# Mutating an antibody Fv against the ribonuclease P protein

The target was the ribonuclease P protein component from Eubacteriales.

Target sequence: MKRFPSMKSNEEFQHCYKKGKSYANAYFVMLIVENGLDYSRLGISCSKKVGNSVVRHGISRKLREIFRLHKEIKEGLDIVLVVRQKVAFASYSELEIAYLDLCSRHHILSNGEKF

Starting Fv, with the heavy and light chains each numbered sequentially: VH: QVQLVQSGAEVKKPGASVKVSCKASGYTFTYAYINWMRQAPGQGLEWMGWIYASSGKTTYADKFQGRVTFTLDTSISTAYMELSRLRSDDTAVYYCARDYLLDPTSLDYWGQGTLVTVSS VL: DVVMTQSPLSLPVTLGQPASISCRSSQSLDDPYLKPDLHWYLQKPGQSPQLLIYLVSNRFSGVPDRFSGSGSGTDFTLKISRVEAEDVGVYYCMQDLKGRATFGQGTKLEIK

Folding the sequences together gives this model.
């Protein structure tokens, strides 16, 4: 049974906030640090101002699916997505575009192109 | 270079409708929300709502709900605002401005404005 | 909707002197992780509004560093360290919480 590679502890999130490089667009702030593992993990910070628990859970489910499906992301990273309120209006494809935009700005797509 | 170019000034009678266009260039049109604002003479800015150019989804400010309609023609990168059942207090300059999906900014580029005069 | 209240509404300033504009929201704009969705615009005479500051304190491209923004909660401030002639116009704060925008009433800055 496969488990989603998520960040779990408040301390892991705080480390990423403190040391992570960040870029932002209309939907997210994306923060990244190297984690020392051979796989990447996703953390999602989605405040109650974005919506009720049903809305926030729906957003998190979409973001986890986007992360899971995009294997071109460099491994060994802790990636935090801080969700901005406009996300409540976004479709899955719009979330995907915004996610990949930040991955591109962080230069974490096409991992391992040079050997 | 990002640019929003609006249609020219209009003079209307009470009870009529007006349709203002906003033609975009210099960016991916479908990545933007086009917001509409108005400004009555000597008054401040008032937000009317937005349309998302990718899907056509709209949000209208409560004051304009039922009187305003936003539409698109994506083939020419153009958004439209139509205001119906015009009254004299709808006399204002109407502006379009964009929110861009890939930028953290808000209303970063504005059209030049369109004066709509409603008089009997 | 969130009501935005600016003060002063009229601000005469001597060239080269500092200026400060206050903006107050009817509810907190704070977020546990993000800067508030609070922005500042300048409308110069006869022109469309232009973005100055986004997310409380970030200067938009081409905006001089004499402009700065600060604040949190319900209280926000735009400062101009030394007013120049080109700074004349009406300043607006705006919030767009939950994708619904509201503007302050505007502050008209004039040279004495």
């Amino acid at each position: 049974m496969k488990r989603f590679p998520s960040m779990k502890s408040n301390e892991e999130f705080q480390h990423c906030y403190k040391k992570g490089k960040s870029y932002a667009n209309a939907y997210f702030v994306m923060l990244i640090v190297e984690n020392g593992l051979d796989y990447s993990r996703l953390g999602i910070s989605c405040s109650k101002k974005v919506g009720n628990s049903v809305v926030r859970h729906g957003i998190s489910r979409k973001l986890r699916e986007i992360f899971r499906l995009h294997k071109e992301i460099k491994e060994g990273l802790d990636i935090v997505l801080v969700v901005r309120q406009k996300v409540a209006f976004a479709s899955y494809s719009e979330l995907e575009i915004a996610y990949l935009d930040l991955c591109s700005r962080h230069h974490i797509l096409s991992n391992g192109e040079k050997f | 270079q990002v640019q929003l170019v609006q249609s020219g000034a209009e003079v209307k009678k009470p009870g009529a409708s007006v349709k203002v266009s906003c033609k975009a260039s210099g960016y991916t049109f479908t990545y933007a929300y086009i917001n509409w604002m108005r400004q009555a003479p000597g008054q401040g800015l008032e937000w009317m709502g937005w349309i998302y150019a990718s899907s056509g989804k709209t949000t209208y400010a409560d004051k304009f709900q039922g009187r305003v309609t936003f539409t698109l023609d994506t083939s020419i990168s153009t958004a439209y605002m139509e205001l119906s059942r015009l009254r004299s207090d709808d006399t204002a300059v109407y502006y379009c401005a964009r929110d861009y999906l890939l930028d953290p900014t808000s209303l970063d580029y504005w059209g030049q404005g369109t004066l709509v005069t409603v008089s009997s | 909707d969130v009501v935005m209240t600016q003060s002063p509404l009229s601000l005469p300033v001597t060239l080269g002197q500092p200026a400060s504009i206050s903006c107050r929201s009817s509810q907190s704009l704070d977020d546990p992780y993000l800067k508030p969705d609070l922005h500042w615009y300048l409308q110069k005479p006869g022109q469309s509004p232009q973005l100055l500051i986004y997310l409380v304190s970030n200067r938009f491209s081409g905006v001089p560093d004499r402009f700065s923004g600060s604040g949190s909660g319900t209280d926000f401030t735009l400062k101009i360290s030394r007013v120049e002639a080109e700074d004349v116009g009406v300043y607006y704060c705006m919030q767009d919480l939950k994708g619904r925008a509201t503007f302050g009433q505007g502050t008209k800055l004039e040279i004495k």

Nothing was measured: all structures and effects on binding were a model's predictions.

## Step 1: heavy L101→E

Heavy L101, in CDR-H3, lay against target Y27 and A98 and shared a main-chain hydrogen bond with target A26. With glutamate in its place, the Fv was predicted to bind far worse, and the starting sequence remained the working design. The model found no reliable pose for the variant. A charge was probably costly on this largely nonpolar patch, with target E94 nearby.

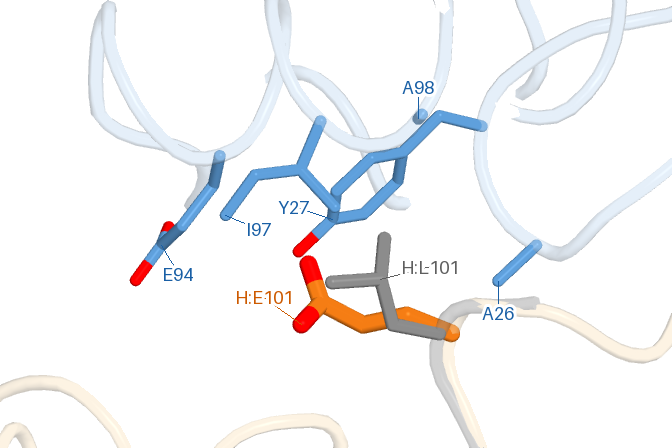
Heavy L101→E laid onto the earlier pose, with the old side chain gray, the new one orange and target A26, Y27, E94, I97 and A98 blue. Throughout, dashed lines are the polar contacts of just the one model drawn; the text counts only contacts that most of the models share.

## Step 2: heavy Y52→L

In CDR-H2, heavy Y52 rested against target E94 and hydrogen-bonded to it. Predicted binding was greatly improved by leucine, and the mutation entered the working design. The new side chain only grazed target F89 and E94, so contacts did not explain the gain. Perhaps a smaller nonpolar residue let the surrounding loops settle more easily.

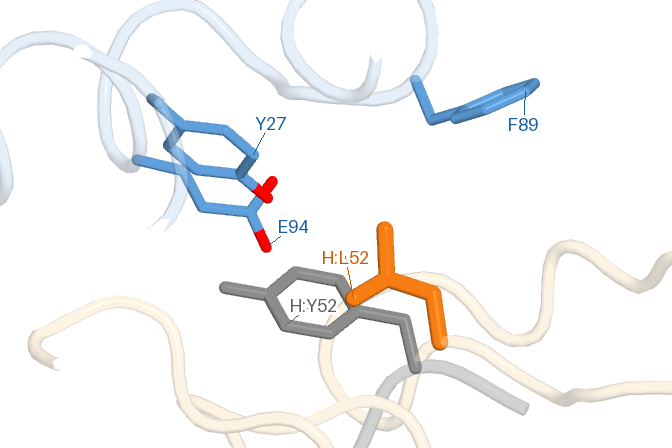
Heavy Y52→L beside target Y27, F89 and E94.

## Step 3: heavy L101→P and heavy D103→K

Both CDR-H3 residues made main-chain hydrogen bonds with target A26, and the leucine also touched target Y27 and A98. The double mutant was much less likely to bind, by the model, and was set aside.

The A26 bonds survived, but proline kept only Y27 as a packing partner, while heavy L102 took up A98. Heavy Y33, K57 and P104 lost contacts with target K86, F89 and R84, respectively. Proline may have distorted the loop, though its effect could not be separated from the charge reversal.

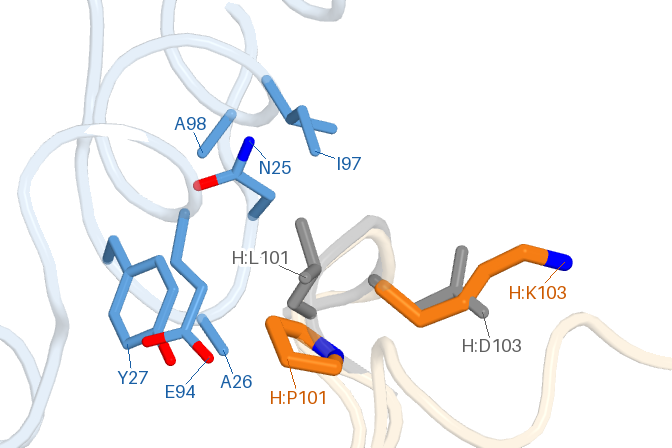
Heavy L101→P and D103→K with target N25, A26, Y27, E94, I97 and A98.

## Step 4: heavy L52→D

Heavy L52, in glancing contact with target F89 and E94, was changed to aspartate. Predicted binding fell sharply, so leucine stayed. The variant could not be placed with confidence. A likely reason was repulsion from target E94: being smaller than tyrosine was not enough if the side chain carried a negative charge.

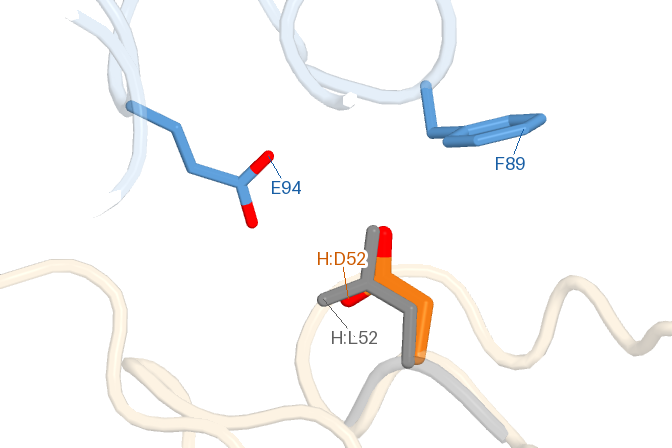
Heavy L52→D laid onto the earlier pose, near target F89 and E94.

## Step 5: light Y33→R

Light Y33, in CDR-L1, lay across target Y17, S45 and V82. Arginine left predicted binding about the same, and the working design kept tyrosine. The arginine still reached Y17 and V82, though not S45. Either its long side chain substituted adequately for the ring, or this contact contributed little overall.

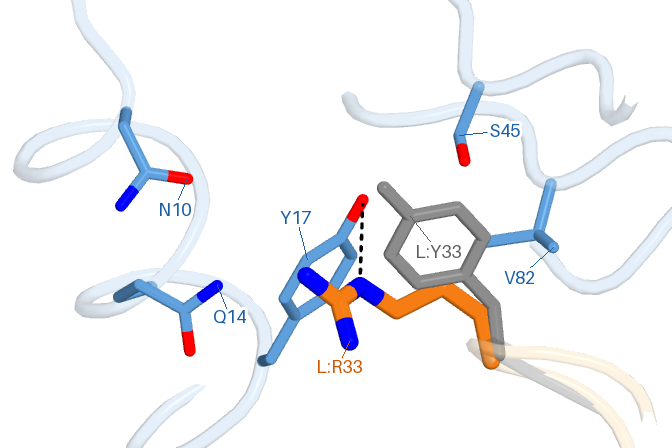
Light Y33→R among target N10, Q14, Y17, S45 and V82.

## Step 6: light D96→E

Light D96, in CDR-L3, had no lasting contact with the target. The glutamate variant was predicted to bind better and became the working design. Light E96 formed a salt bridge with target K86. The extra methylene group apparently carried the same negative charge far enough to meet the lysine.

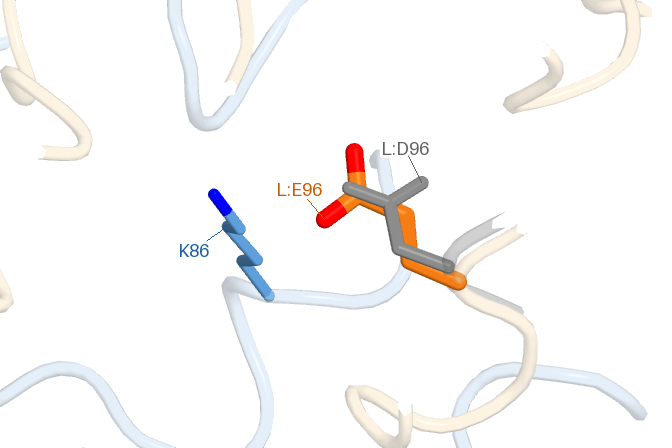
Light D96→E with target K86.

## Step 7: heavy Y100→F

Heavy Y100, in CDR-H3, only brushed target A26. Removing its hydroxyl made no appreciable difference to predicted binding, and the mutation was not kept. Phenylalanine touched A26 just as lightly, while heavy L101 lost its packing against target A98. The hydroxyl seemed to matter little at this peripheral position.

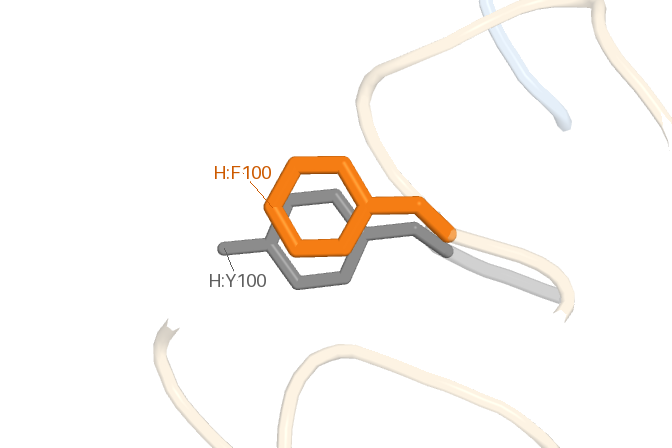
Heavy Y100→F, with no target residue near enough to be drawn.

## Step 8: light L55→E and light K98→Y

Light L55, in CDR-L2, leaned on target R84, and light K98, in CDR-L3, had a backbone hydrogen bond to target Q85. Together the mutations greatly reduced predicted binding, and neither was carried forward.

The new contacts nevertheless looked attractive. Light E55 formed a salt bridge with R84, and light Y98 kept the Q85 bond and joined light L97 against target K49. Heavy L101 reached target I97, although heavy P104 lost its bond to R84. Stripping water from the glutamate may have cost more than the bridge repaid, but either mutation could have been responsible.

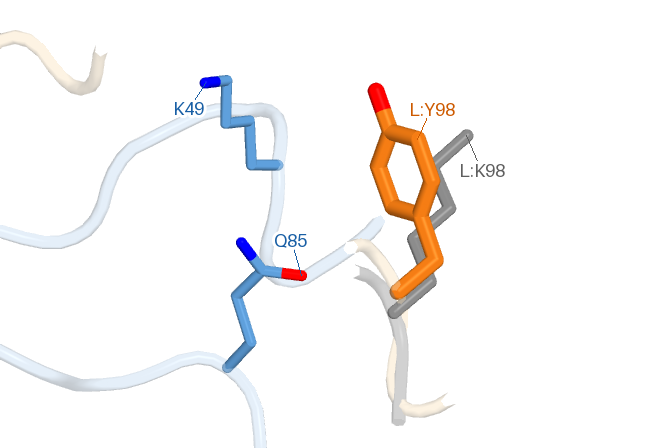
Light K98→Y beside target K49 and Q85.

## Step 9: heavy W50→Y

The indole of heavy W50, in CDR-H2, sat against target F89. With tyrosine there, the model made binding far less likely, and tryptophan was retained. No dependable pose emerged. Although one aromatic residue had replaced another, the smaller ring probably could not cover F89 or support the neighboring loops as well.

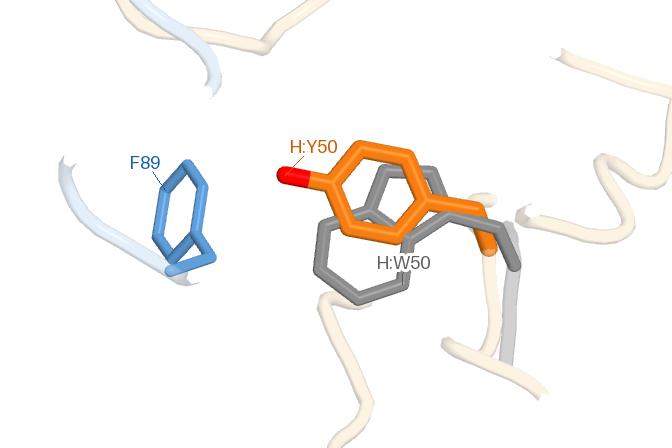
Heavy W50→Y with target F89.

## Step 10: heavy D103→T

Heavy D103 held target A26 through a hydrogen bond between their backbones. Predicted binding was essentially unchanged with threonine, so aspartate remained. The bond persisted, while heavy L101 shifted from target A98 to I97 and heavy L102 lost a backbone bond to target R105. The position was probably tolerant because its contact used only main-chain atoms.

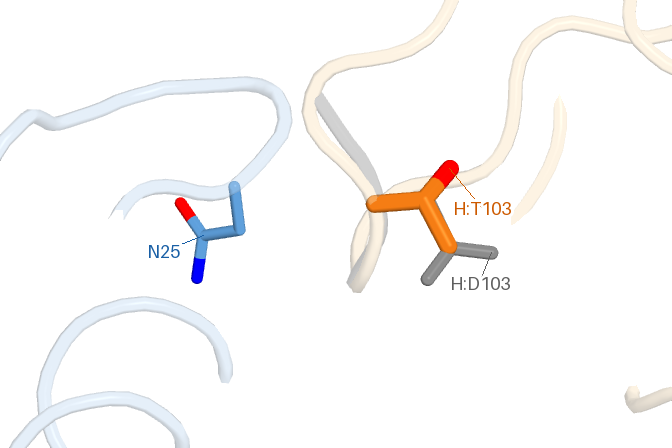
Heavy D103→T near target N25.

## Step 11: heavy P104→N

Heavy P104, in CDR-H3, fitted against target A24 and N25 and made a backbone hydrogen bond to target R84. The asparagine variant was predicted to bind much worse and was dropped.

Asparagine preserved the packing but not the R84 bond. Heavy L101 lost target A98 and heavy L102 its bond to target R105, while heavy S54 gained contact with target E94. Since those L101 and L102 losses had been tolerated in step 10, a likelier cause was that the loop needed proline's rigidity.

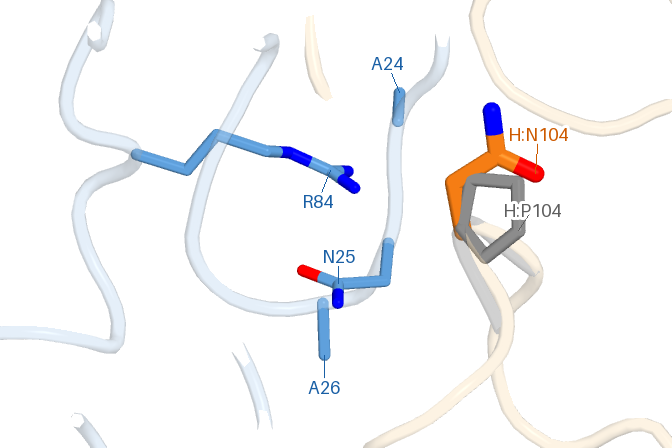
Heavy P104→N with target A24, N25, A26 and R84.

## Step 12: heavy L102→I and light D31→P

Heavy L102, in CDR-H3, touched target D101 and bonded through its backbone to target R105. Light D31, in CDR-L1, hydrogen-bonded to target S47. Predicted binding dropped steeply when both were mutated, and the working design stood.

No trustworthy pose was available to interpret. Isoleucine branches close to the backbone and might have crowded its loop, while proline removed a polar side chain and restricted the other loop. Neither could be blamed alone.

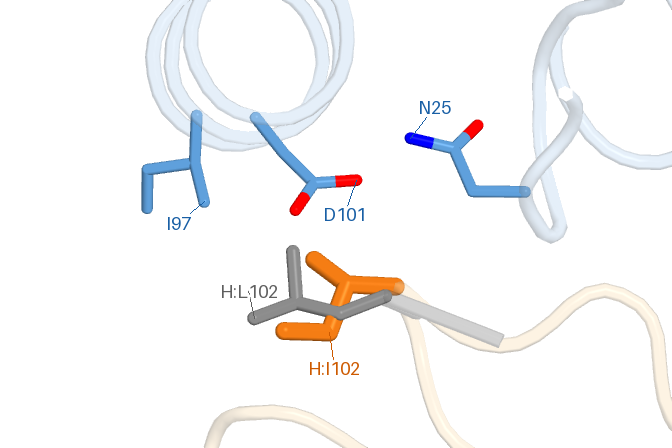
Heavy L102→I beside target N25, I97 and D101.

## Step 13: heavy L102→E

Heavy L102, with its contacts to target D101 and R105, was next mutated by itself. Glutamate made the Fv far less likely to bind, by the model, and was rejected. Again the complex had no well-defined arrangement. Placing a carboxylate beside target D101 plausibly exchanged useful packing for repulsion.

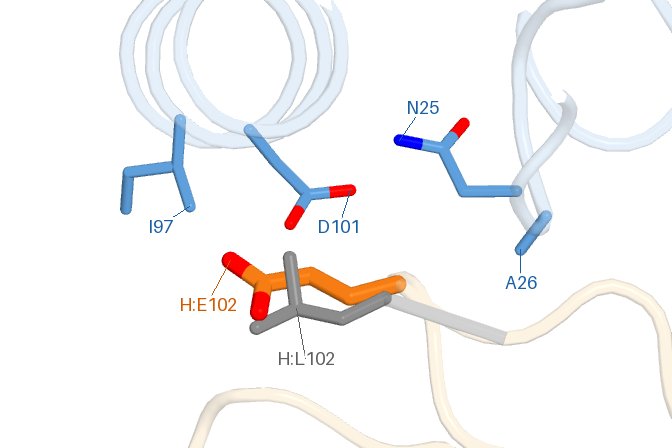
Heavy L102→E laid onto the earlier pose, near target N25, A26, I97 and D101.

## Step 14: heavy L101→F and light Y33→G

Heavy L101 contacted target A26, Y27 and A98, while light Y33 covered target Y17, S45 and V82. This pair of mutations improved predicted binding, and both joined the working design.

Heavy F101 kept the A26 backbone bond and lay against target Y27 and E94, and heavy L102 gained target I97 and A98. Light G33 scarcely reached V82. Light S28 acquired a backbone bond to target K49, whereas light P32 left target S47 and heavy P104 lost its bond to target R84. Fuller packing along the target helix may have helped, as may a more flexible CDR-L1, but neither mutation was tested alone.

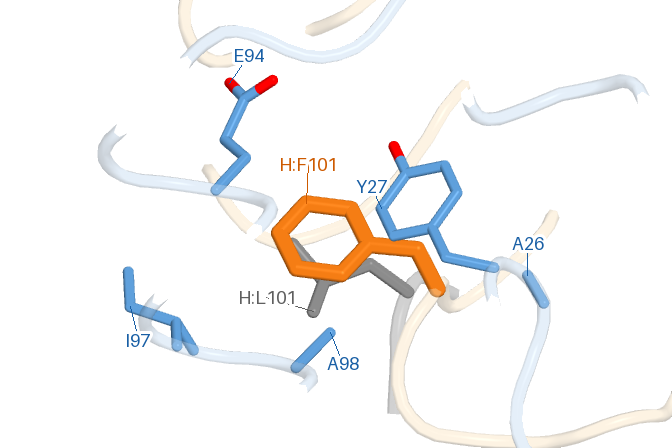
Heavy L101→F among target A26, Y27, E94, I97 and A98.

## Step 15: light D37→T

Light D37, in CDR-L1, formed a salt bridge with target R84. The threonine variant was predicted to bind about equally well and was not adopted. It made only faint contact with R84; light S28 also lost its bond to target K49, while heavy Y33 gained target F89. The bridge apparently gave little net benefit, or the new packing offset its loss.

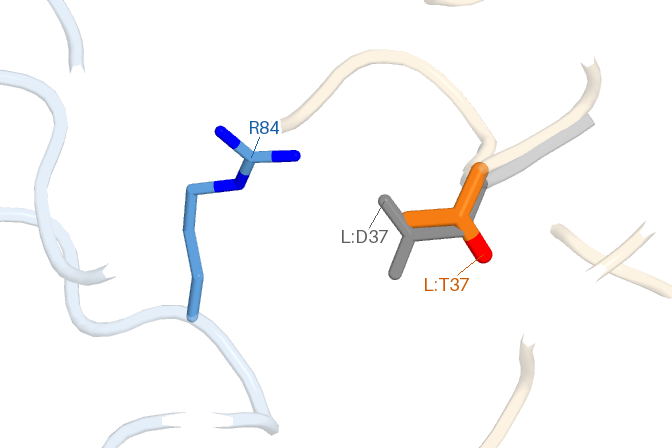
Light D37→T with target R84.

## Step 16: heavy Y33→R

Heavy Y33, in CDR-H1, hydrogen-bonded to target Y27 and nestled against both it and target K86. Arginine reduced predicted binding, so tyrosine was kept. Heavy R33 lost Y27 and brought its positive charge close to K86, which probably explained the decline. Elsewhere, heavy F101 gained target I97 and A98, heavy L102 lost I97, and light D31 lost a hydrogen bond to target Q85.

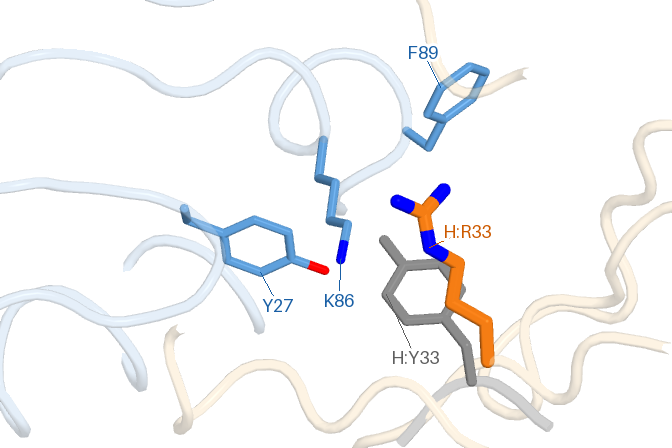
Heavy Y33→R beside target Y27, K86 and F89.

## Heavy Y52→L and L101→F with light Y33→G and D96→E

The best design overall came from step 14 and carried these four mutations. It was predicted to bind far better than the start, with a confidently modelled interface.

Final sequence: VH: QVQLVQSGAEVKKPGASVKVSCKASGYTFTYAYINWMRQAPGQGLEWMGWILASSGKTTYADKFQGRVTFTLDTSISTAYMELSRLRSDDTAVYYCARDYFLDPTSLDYWGQGTLVTVSS VL: DVVMTQSPLSLPVTLGQPASISCRSSQSLDDPGLKPDLHWYLQKPGQSPQLLIYLVSNRFSGVPDRFSGSGSGTDFTLKISRVEAEDVGVYYCMQELKGRATFGQGTKLEIK

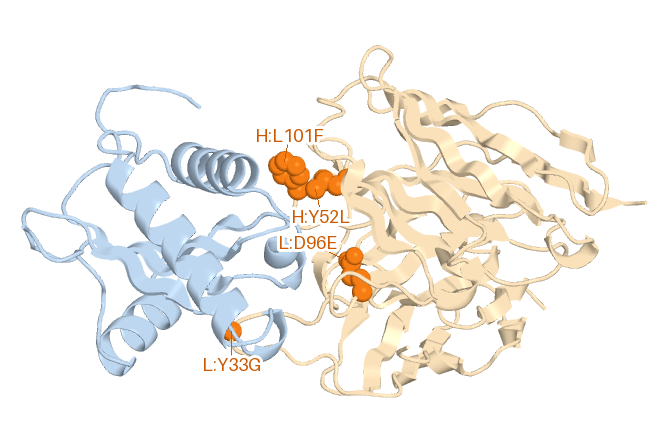
The whole final complex, with the target pale blue, the binder pale orange and side chains that differ from the start as orange spheres.

The predictions favored aromatic and nonpolar side chains against target Y27, F89 and the helix bearing I97 and A98: tyrosine at heavy 33, tryptophan at heavy 50, phenylalanine or leucine at heavy 101, and leucine at heavy 52 and 102. They also favored proline at heavy 104, in a loop whose backbone bonded to target A26. Acidic residues suited target K86, which paired with heavy D99 and light E96.

Heavy 100 and 103 and light 33 and 37 tolerated the single mutations tried, so a visible contact was not always an important one. The predictions argued against acids at heavy 52, 101 and 102, near target E94 and D101, and against a positive charge at heavy 33, beside target K86. Both variants that introduced a proline into a contact loop also fared poorly, as did light L55→E with K98→Y, although these warnings applied to pairs of mutations.